# Fitting a minibinder to an ArsR-type DNA-binding protein

The starting design is a 66-residue minibinder with three helices, the first two of which lie against the target, an HTH ArsR-type DNA-binding domain protein from Eubacteriales. All structures and binding effects here are computed, and none is measured.

Target sequence: MGSLKKIAEFYNALADETRLTILEMLSRQEMCACEIVVGVSLSQPTVSHHLKILRQAELITAKKDGKWVYYTLNADVFQSFFPEDKHSVIEDYAEPIRKLLNQRPSPSPSPLHSKNASCLLKIDET

Starting design: DRMVRYFKAAMDIAKFYGYDSPRDIFRLYRAFSIILDIVLPDLSPEEKEKIKEEFFEAMKEFLEEQ

Predicted starting complex, target first:
Amino acid sequence: MGSLKKIAEFYNALADETRLTILEMLSRQEMCACEIVVGVSLSQPTVSHHLKILRQAELITAKKDGKWVYYTLNADVFQSFFPEDKHSVIEDYAEPIRKLLNQRPSPSPSPLHSKNASCLLKIDET
Amino acid sequence: DRMVRYFKAAMDIAKFYGYDSPRDIFRLYRAFSIILDIVLPDLSPEEKEKIKEEFFEAMKEFLEEQ
């Protein structure tokens, strides 16, 4: 079960070079915020913004280990989008879209909403 | 492999929403290469590289069809 909003949040979280770098770093080891700041060479507020987006999409979790807060990948969420089974929520949403794209560009949702849908898929730094 | 299917589906979704420039699609390719390491951590480096090459070929075909 996945909603279009959940898929959009997932794609939105991945459509930024800094967030991809953070995810790549966390795929190798858990890290605290300061280690992430050093690794991406950005300001702490900028990194905190990216971490918030990743946490909202549930792609990372924070855990306390003593005085330190460490971030780790939430591998179960990644697995849920890419199951071993015959299909995924991504394929379930792509099938009707492929039909529309092959026949004719369908109008996106209303002209007012197409811009918003595009924004949800394309990551803004803000 | 199933990850290649998922990547192709992701590109179709991106096209539907208007995020199908070469830069957008290349970013998606990078994202899926990272996701591969997360979802299938036990694959050998050779197996992962072959799948990443399949991602790259799928991306090239997608961009050529645009």

Binder helix 1 runs from target F82 to L101, forming salt bridges with target E91 and R98. Helix 2 covers target L20, L73, F78 and F82, and pairs an arginine with target E24. In each round, a script makes one or more swaps in the running best, initially this design.

## Along the two binding helices

Round 1. Binder Y17, in helix 1, only grazes target L4 and L121. Would Y to W's smaller aromatic cousin, F, at position 17 make binding worse or better?

Prediction: Neither, so the swap is dropped. F17 rests against target I7, A8 and Y11, and binder A14 and Y19 also reach target Y11. Added contacts need not mean stronger predicted binding.

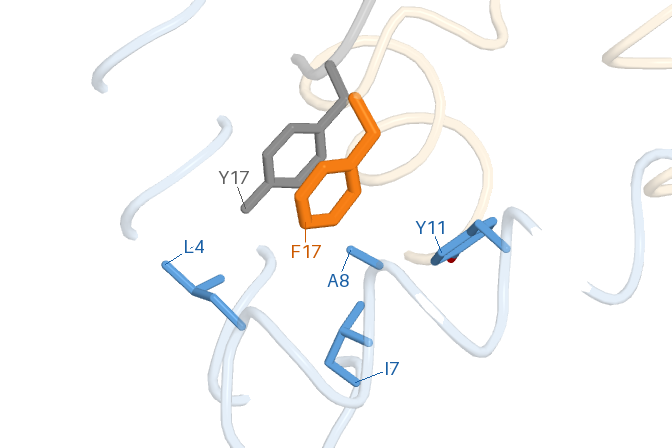
Y to F at position 17, with the old side chain gray, the new one orange, and target L4, I7, A8 and Y11 blue. Throughout, dashed lines are the polar contacts of just the one model drawn; a bond that most other predictions lack is treated as absent in the text.

Round 2. Binder V39, in helix 2, sits against target F78 and F82, and its backbone hydrogen-bonds to target Q79. Does V to R at position 39 gain affinity?

Prediction: No, affinity falls sharply, and V39 stays. The variant cannot be placed reliably, probably because a long, charged side chain suits this aromatic patch poorly.

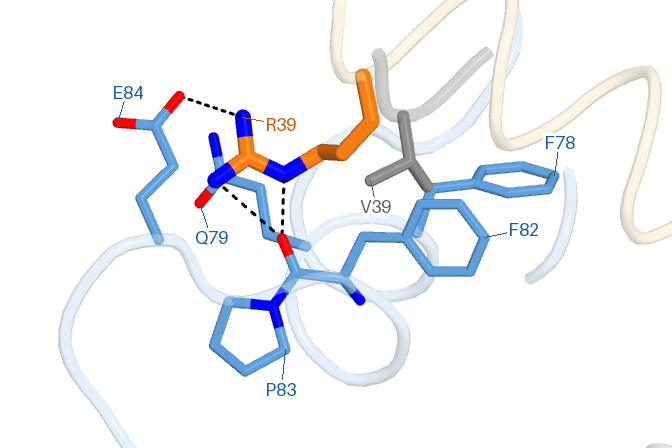
V to R at position 39, near target F78, Q79 and F82.

Round 3. Binder D12, in helix 1, forms a salt bridge with target R98, while binder Y19, in the following loop, has no steady partner. Would D to Y at position 12 plus Y to S at position 19 improve on the running best?

Prediction: No, it is a large setback, and both are discarded. No dependable pose emerges. Losing the charge pair may matter, but the two effects cannot be separated.

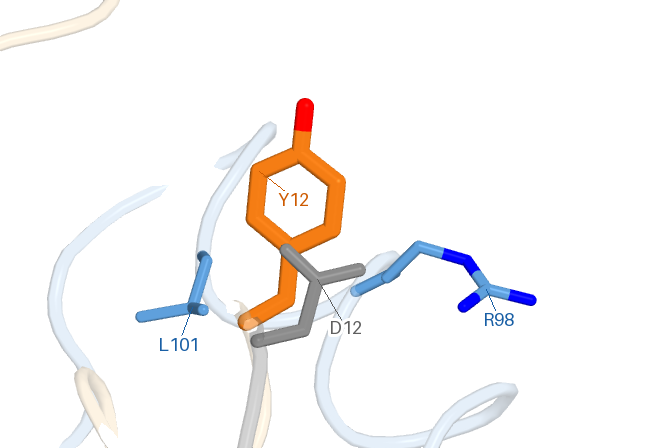
D to Y at position 12, overlaid on the earlier pose beside target R98 and L101.

Round 4. Binder R30, in helix 2, lies on target L20, hydrogen-bonds to T21 and forms a salt bridge with E24. Is R to V at position 30 tolerated without loss of affinity?

Prediction: No, much affinity is lost, so R30 remains. The binding pose becomes uncertain. Valine is short and nonpolar, and presumably replaces neither polar interaction.

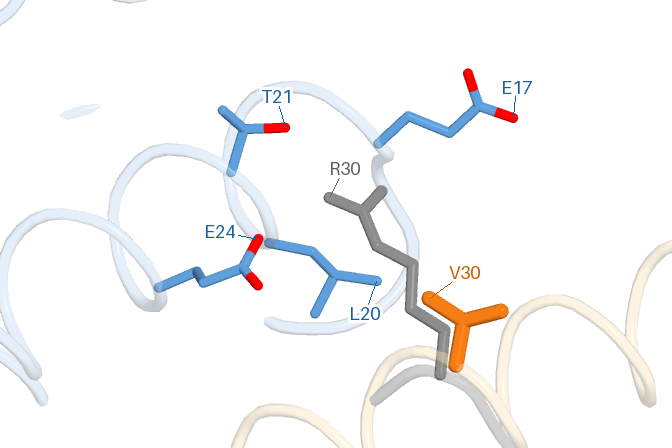
R to V at position 30, overlaid on the earlier pose beside target E17, L20, T21 and E24.

Round 5. Binder M3, in helix 1, touches target F82, and binder I34, in helix 2, touches target L20 and E24. What do M to Y at position 3 and I to Q at position 34 together do to affinity?

Prediction: They reduce it greatly, and neither is kept. There is no trustworthy pose to inspect. Tyrosine might crowd target F82, or glutamine might cover target L20 poorly; either or both could be responsible.

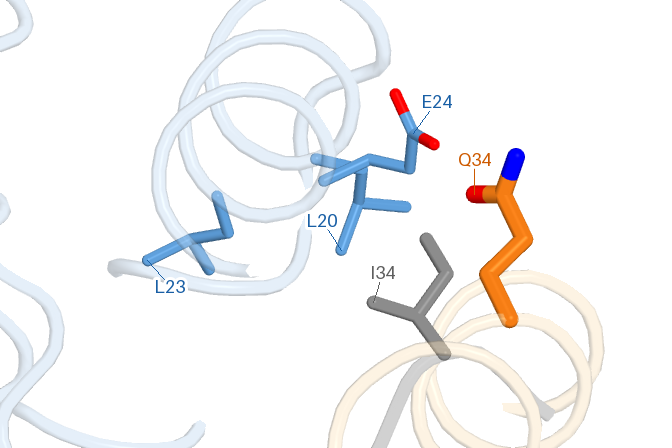
I to Q at position 34, near target L20, L23 and E24.

Round 6. Binder Y6, in helix 1, contacts target F82, S88 and E91 and hydrogen-bonds to the backbone of target P83. Would Y to M at position 6 make binding worse or better?

Prediction: Worse, so Y6 stays. M6 keeps the packing partners but loses the hydrogen bond, which may explain the decline. Other contacts shift too: binder V39 leaves target F82, while binder L40 reaches target E84.

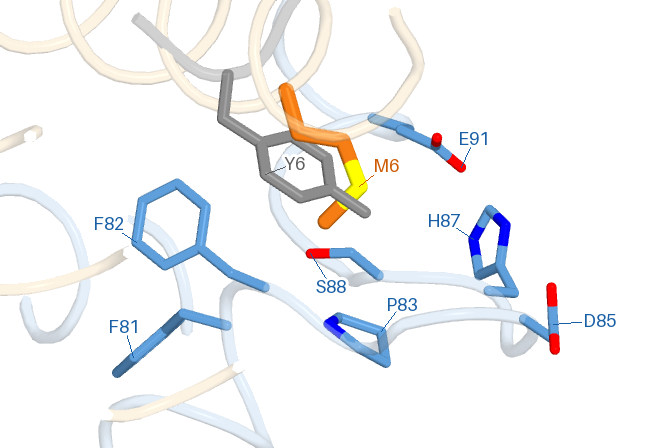
Y to M at position 6, among target F82, P83, S88 and E91.

Round 7. Binder F16, late in helix 1, leans on target I97. Is F to W at position 16 a swap that gains affinity?

Prediction: No, it reduces affinity and is set aside. The variant finds no convincing placement, perhaps because the double ring is too bulky here.

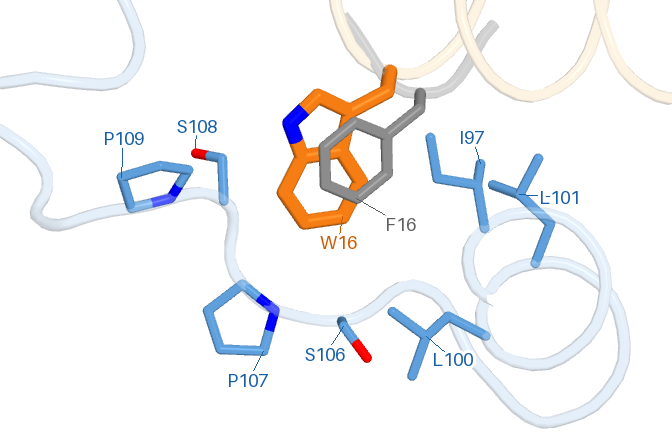
F to W at position 16, overlaid on the earlier pose near target I97, L100 and L101.

Round 8. Binder R30 still engages target L20, T21 and E24. Would R to H at position 30 give us a better binder?

Prediction: No, it is a setback, and R30 is retained. The pose is again unresolved. Like valine, histidine lacks arginine's reach and dependable positive charge, suggesting that this acidic site favors those features.

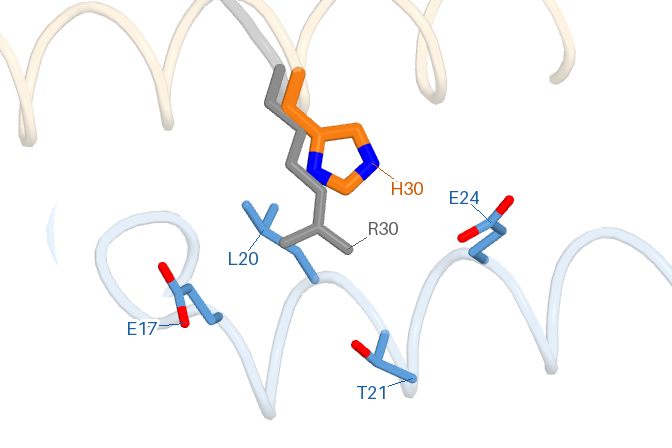
R to H at position 30, near target E17, L20, T21 and E24.

## The tip of helix 1 and its loop

Round 9. Binder F16 touches target I97, and binder Y19 has no lasting contact. Are F to Y at position 16 and Y to L at position 19 tolerated together?

Prediction: Yes, with affinity about unchanged, so the running best stands. Y16 contacts target I97, L100 and L101, and L19 meets target L121, without evident benefit.

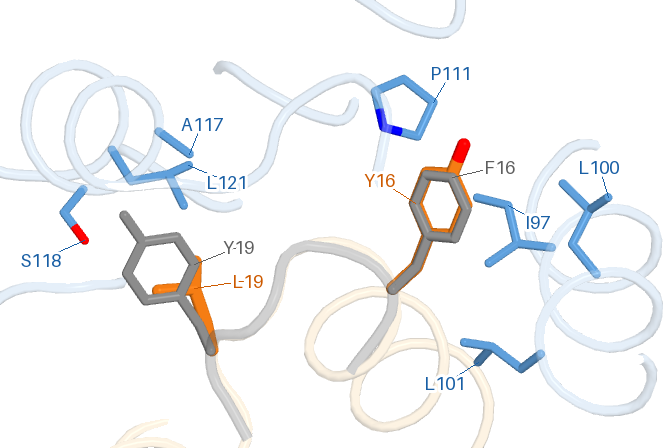
F to Y at position 16 and Y to L at position 19, with target I97, L100, L101 and L121.

Round 10. Starting again from binder F16 against target I97, what does F to Y at position 16 alone do to affinity?

Prediction: It leaves affinity about the same and is not adopted. Y16 again spans target I97, L100 and L101. The site seems to accept a single ring, with or without a hydroxyl, more readily than tryptophan. The previous round's leucine apparently made little difference.

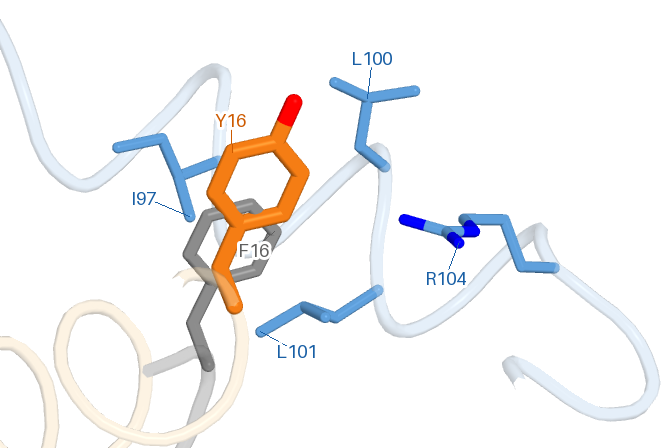
F to Y at position 16, beside target I97, L100, L101 and R104.

Round 11. Binder Y19, in the loop, has no stable hold on the target. Would Y to R at position 19 weaken binding or strengthen it?

Prediction: It strengthens binding, and this becomes the running best. R19 itself only brushes target A117, but binder R27 gains a salt bridge with target E17, and binder F16 reaches target L100 and L101. The benefit may be indirect, although similar contacts at position 16 did not help earlier.

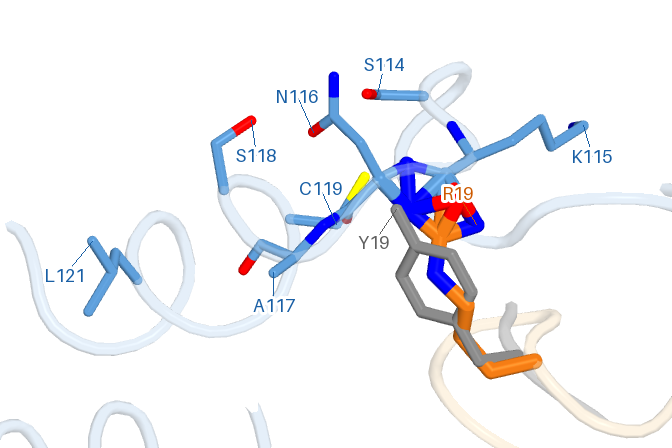
Y to R at position 19, near target A117, C119 and L121.

## Helix 3

Round 12. Binder E65, in helix 3, makes no regular contact with the target. Does E to Q at position 65 gain affinity?

Prediction: No, affinity is essentially unchanged, and E65 stays. Q65 also lacks a partner, which may be why removing the charge matters little. Binder F16 loses touch with target L101.

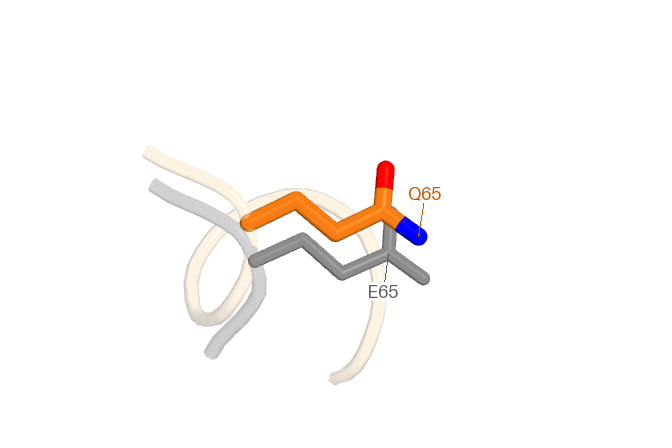
E to Q at position 65, with no target residue close enough to draw.

## The middle of helices 1 and 2

Round 13. Binder D12 holds its salt bridge with target R98. Would D to P at position 12 improve on the running best?

Prediction: No, it is a severe setback and is rejected. No reliable pose is found. Proline removes the charge and can distort a helix, either of which might hurt in this sequence.

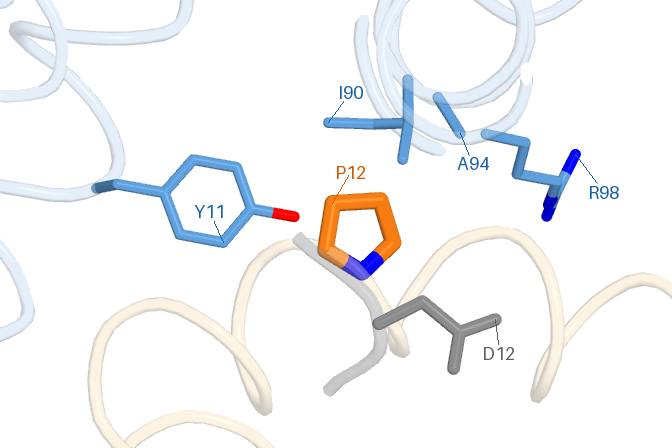
D to P at position 12, overlaid on the earlier pose with target Y11, I90, A94 and R98.

Round 14. Binder D12 pairs with target R98, and binder F32, in helix 2, rests on target F82. Are D to P at position 12 and F to H at position 32 tolerated together?

Prediction: Yes, and affinity even improves, so both join R19 in the running best. P12 lies against target R98. H32 keeps the contact with target F82 and both touches and hydrogen-bonds to target Y11, while binder I35 gains target F10.

Only H32 distinguishes this variant from the previous one, so it accounts for the rescue, plausibly by giving the target tyrosine a polar partner. The salt bridge at position 12 is evidently dispensable here. Histidine is not tried alone, so whether proline helps alongside it is unknown.

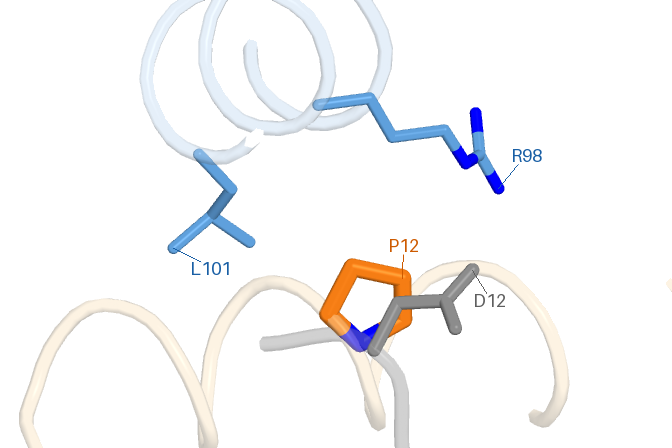
D to P at position 12, beside target R98 and L101.

## The rim of the interface and beyond

Round 15. In the running best, binder Y17 now lies against target C119 and L120. What does Y to L at position 17 do to affinity?

Prediction: It raises affinity, and the swap is carried forward. L17 contacts target A8, and binder R19 settles against target N12 and A15. Phenylalanine also reached target A8 without a gain, so that contact alone is an unlikely explanation. Leucine's smaller size may let the loop settle, though the two swaps were made in different backgrounds.

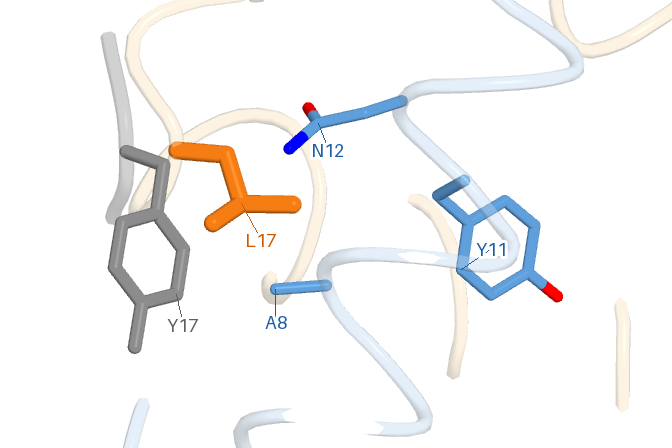
Y to L at position 17, with the old binder overlaid on the new pose near target A8, Y11 and N12.

Round 16. Binder M59, in helix 3, has no consistent target partner. Would M to Y at position 59 make binding worse or better?

Prediction: Worse, so M59 remains. Y59 finds no steady partner either, and binder R5 gains packing against target E91. These contacts do not explain the loss.

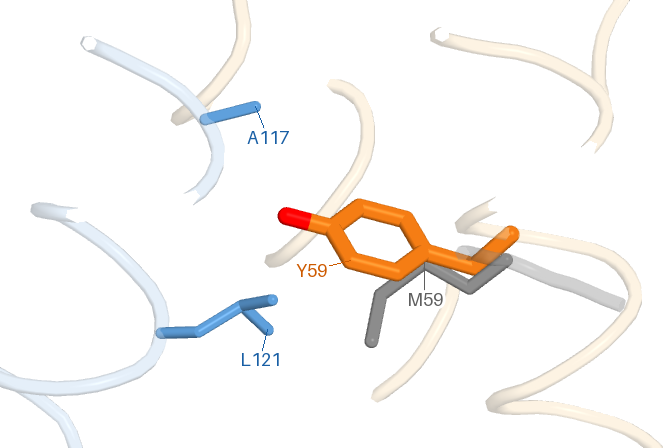
M to Y at position 59, with target A117 and L121.

Round 17. Binder M11 sits in helix 1 without a persistent target contact. Does M to L at position 11 gain affinity?

Prediction: No, affinity stays about level, and the swap is left out. L11 likewise has no lasting contact, as might be expected of a conservative change. Binder R5 adds packing with target E91, and binder P12 with target A94.

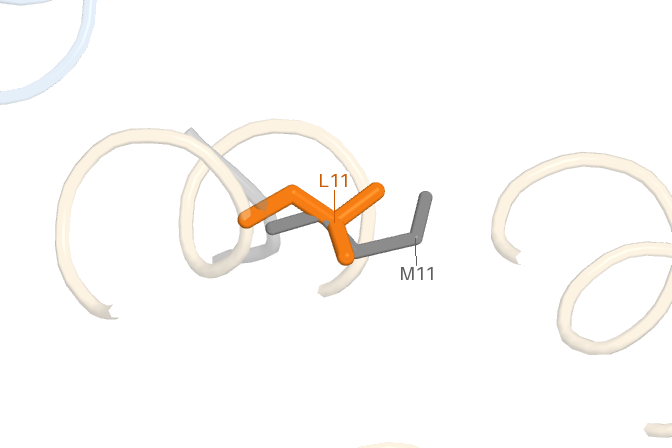
M to L at position 11, with no target residue near enough to show.

## The interface as a whole

The overall best is the design from round 15, predicted to bind far better than the start. It carries D to P at position 12, Y to L at position 17, Y to R at position 19 and F to H at position 32, and its interface is modelled with confidence.

Final design: DRMVRYFKAAMPIAKFLGRDSPRDIFRLYRAHSIILDIVLPDLSPEEKEKIKEEFFEAMKEFLEEQ

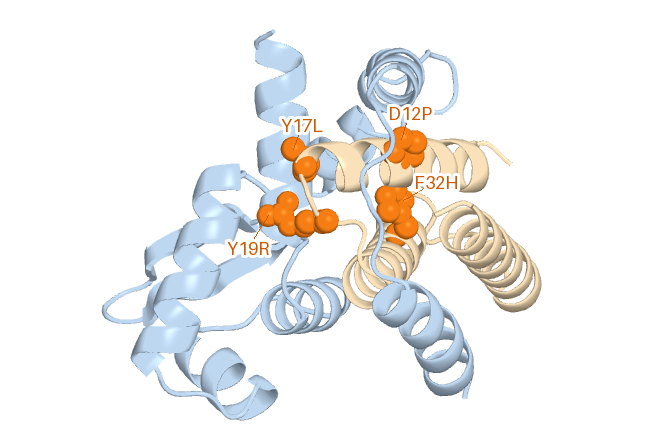
The final complex, with the target pale blue, the binder pale orange and the changed side chains as orange spheres.

The predictions favor a nonpolar face on binder helix 2, where A31, I34, I35, I38 and V39 cover target L20, L73, F78 and F82. They also favor well-placed polar groups: binder R30 reaching target E17, T21 and E24, binder Y6 bonding to the backbone of target P83, and binder H32 bonding to target Y11.

Around the tip of helix 1, they favor a single aromatic ring at binder position 16 against target I97, leucine at 17 beside target A8, and arginine at 19, which ends up hydrogen-bonded to target N12.

They disfavor arginine at binder position 39, shorter replacements for arginine at 30, methionine at 6, tryptophan at 16, tyrosine at 59, and proline at 12 unless histidine at 32 accompanies it.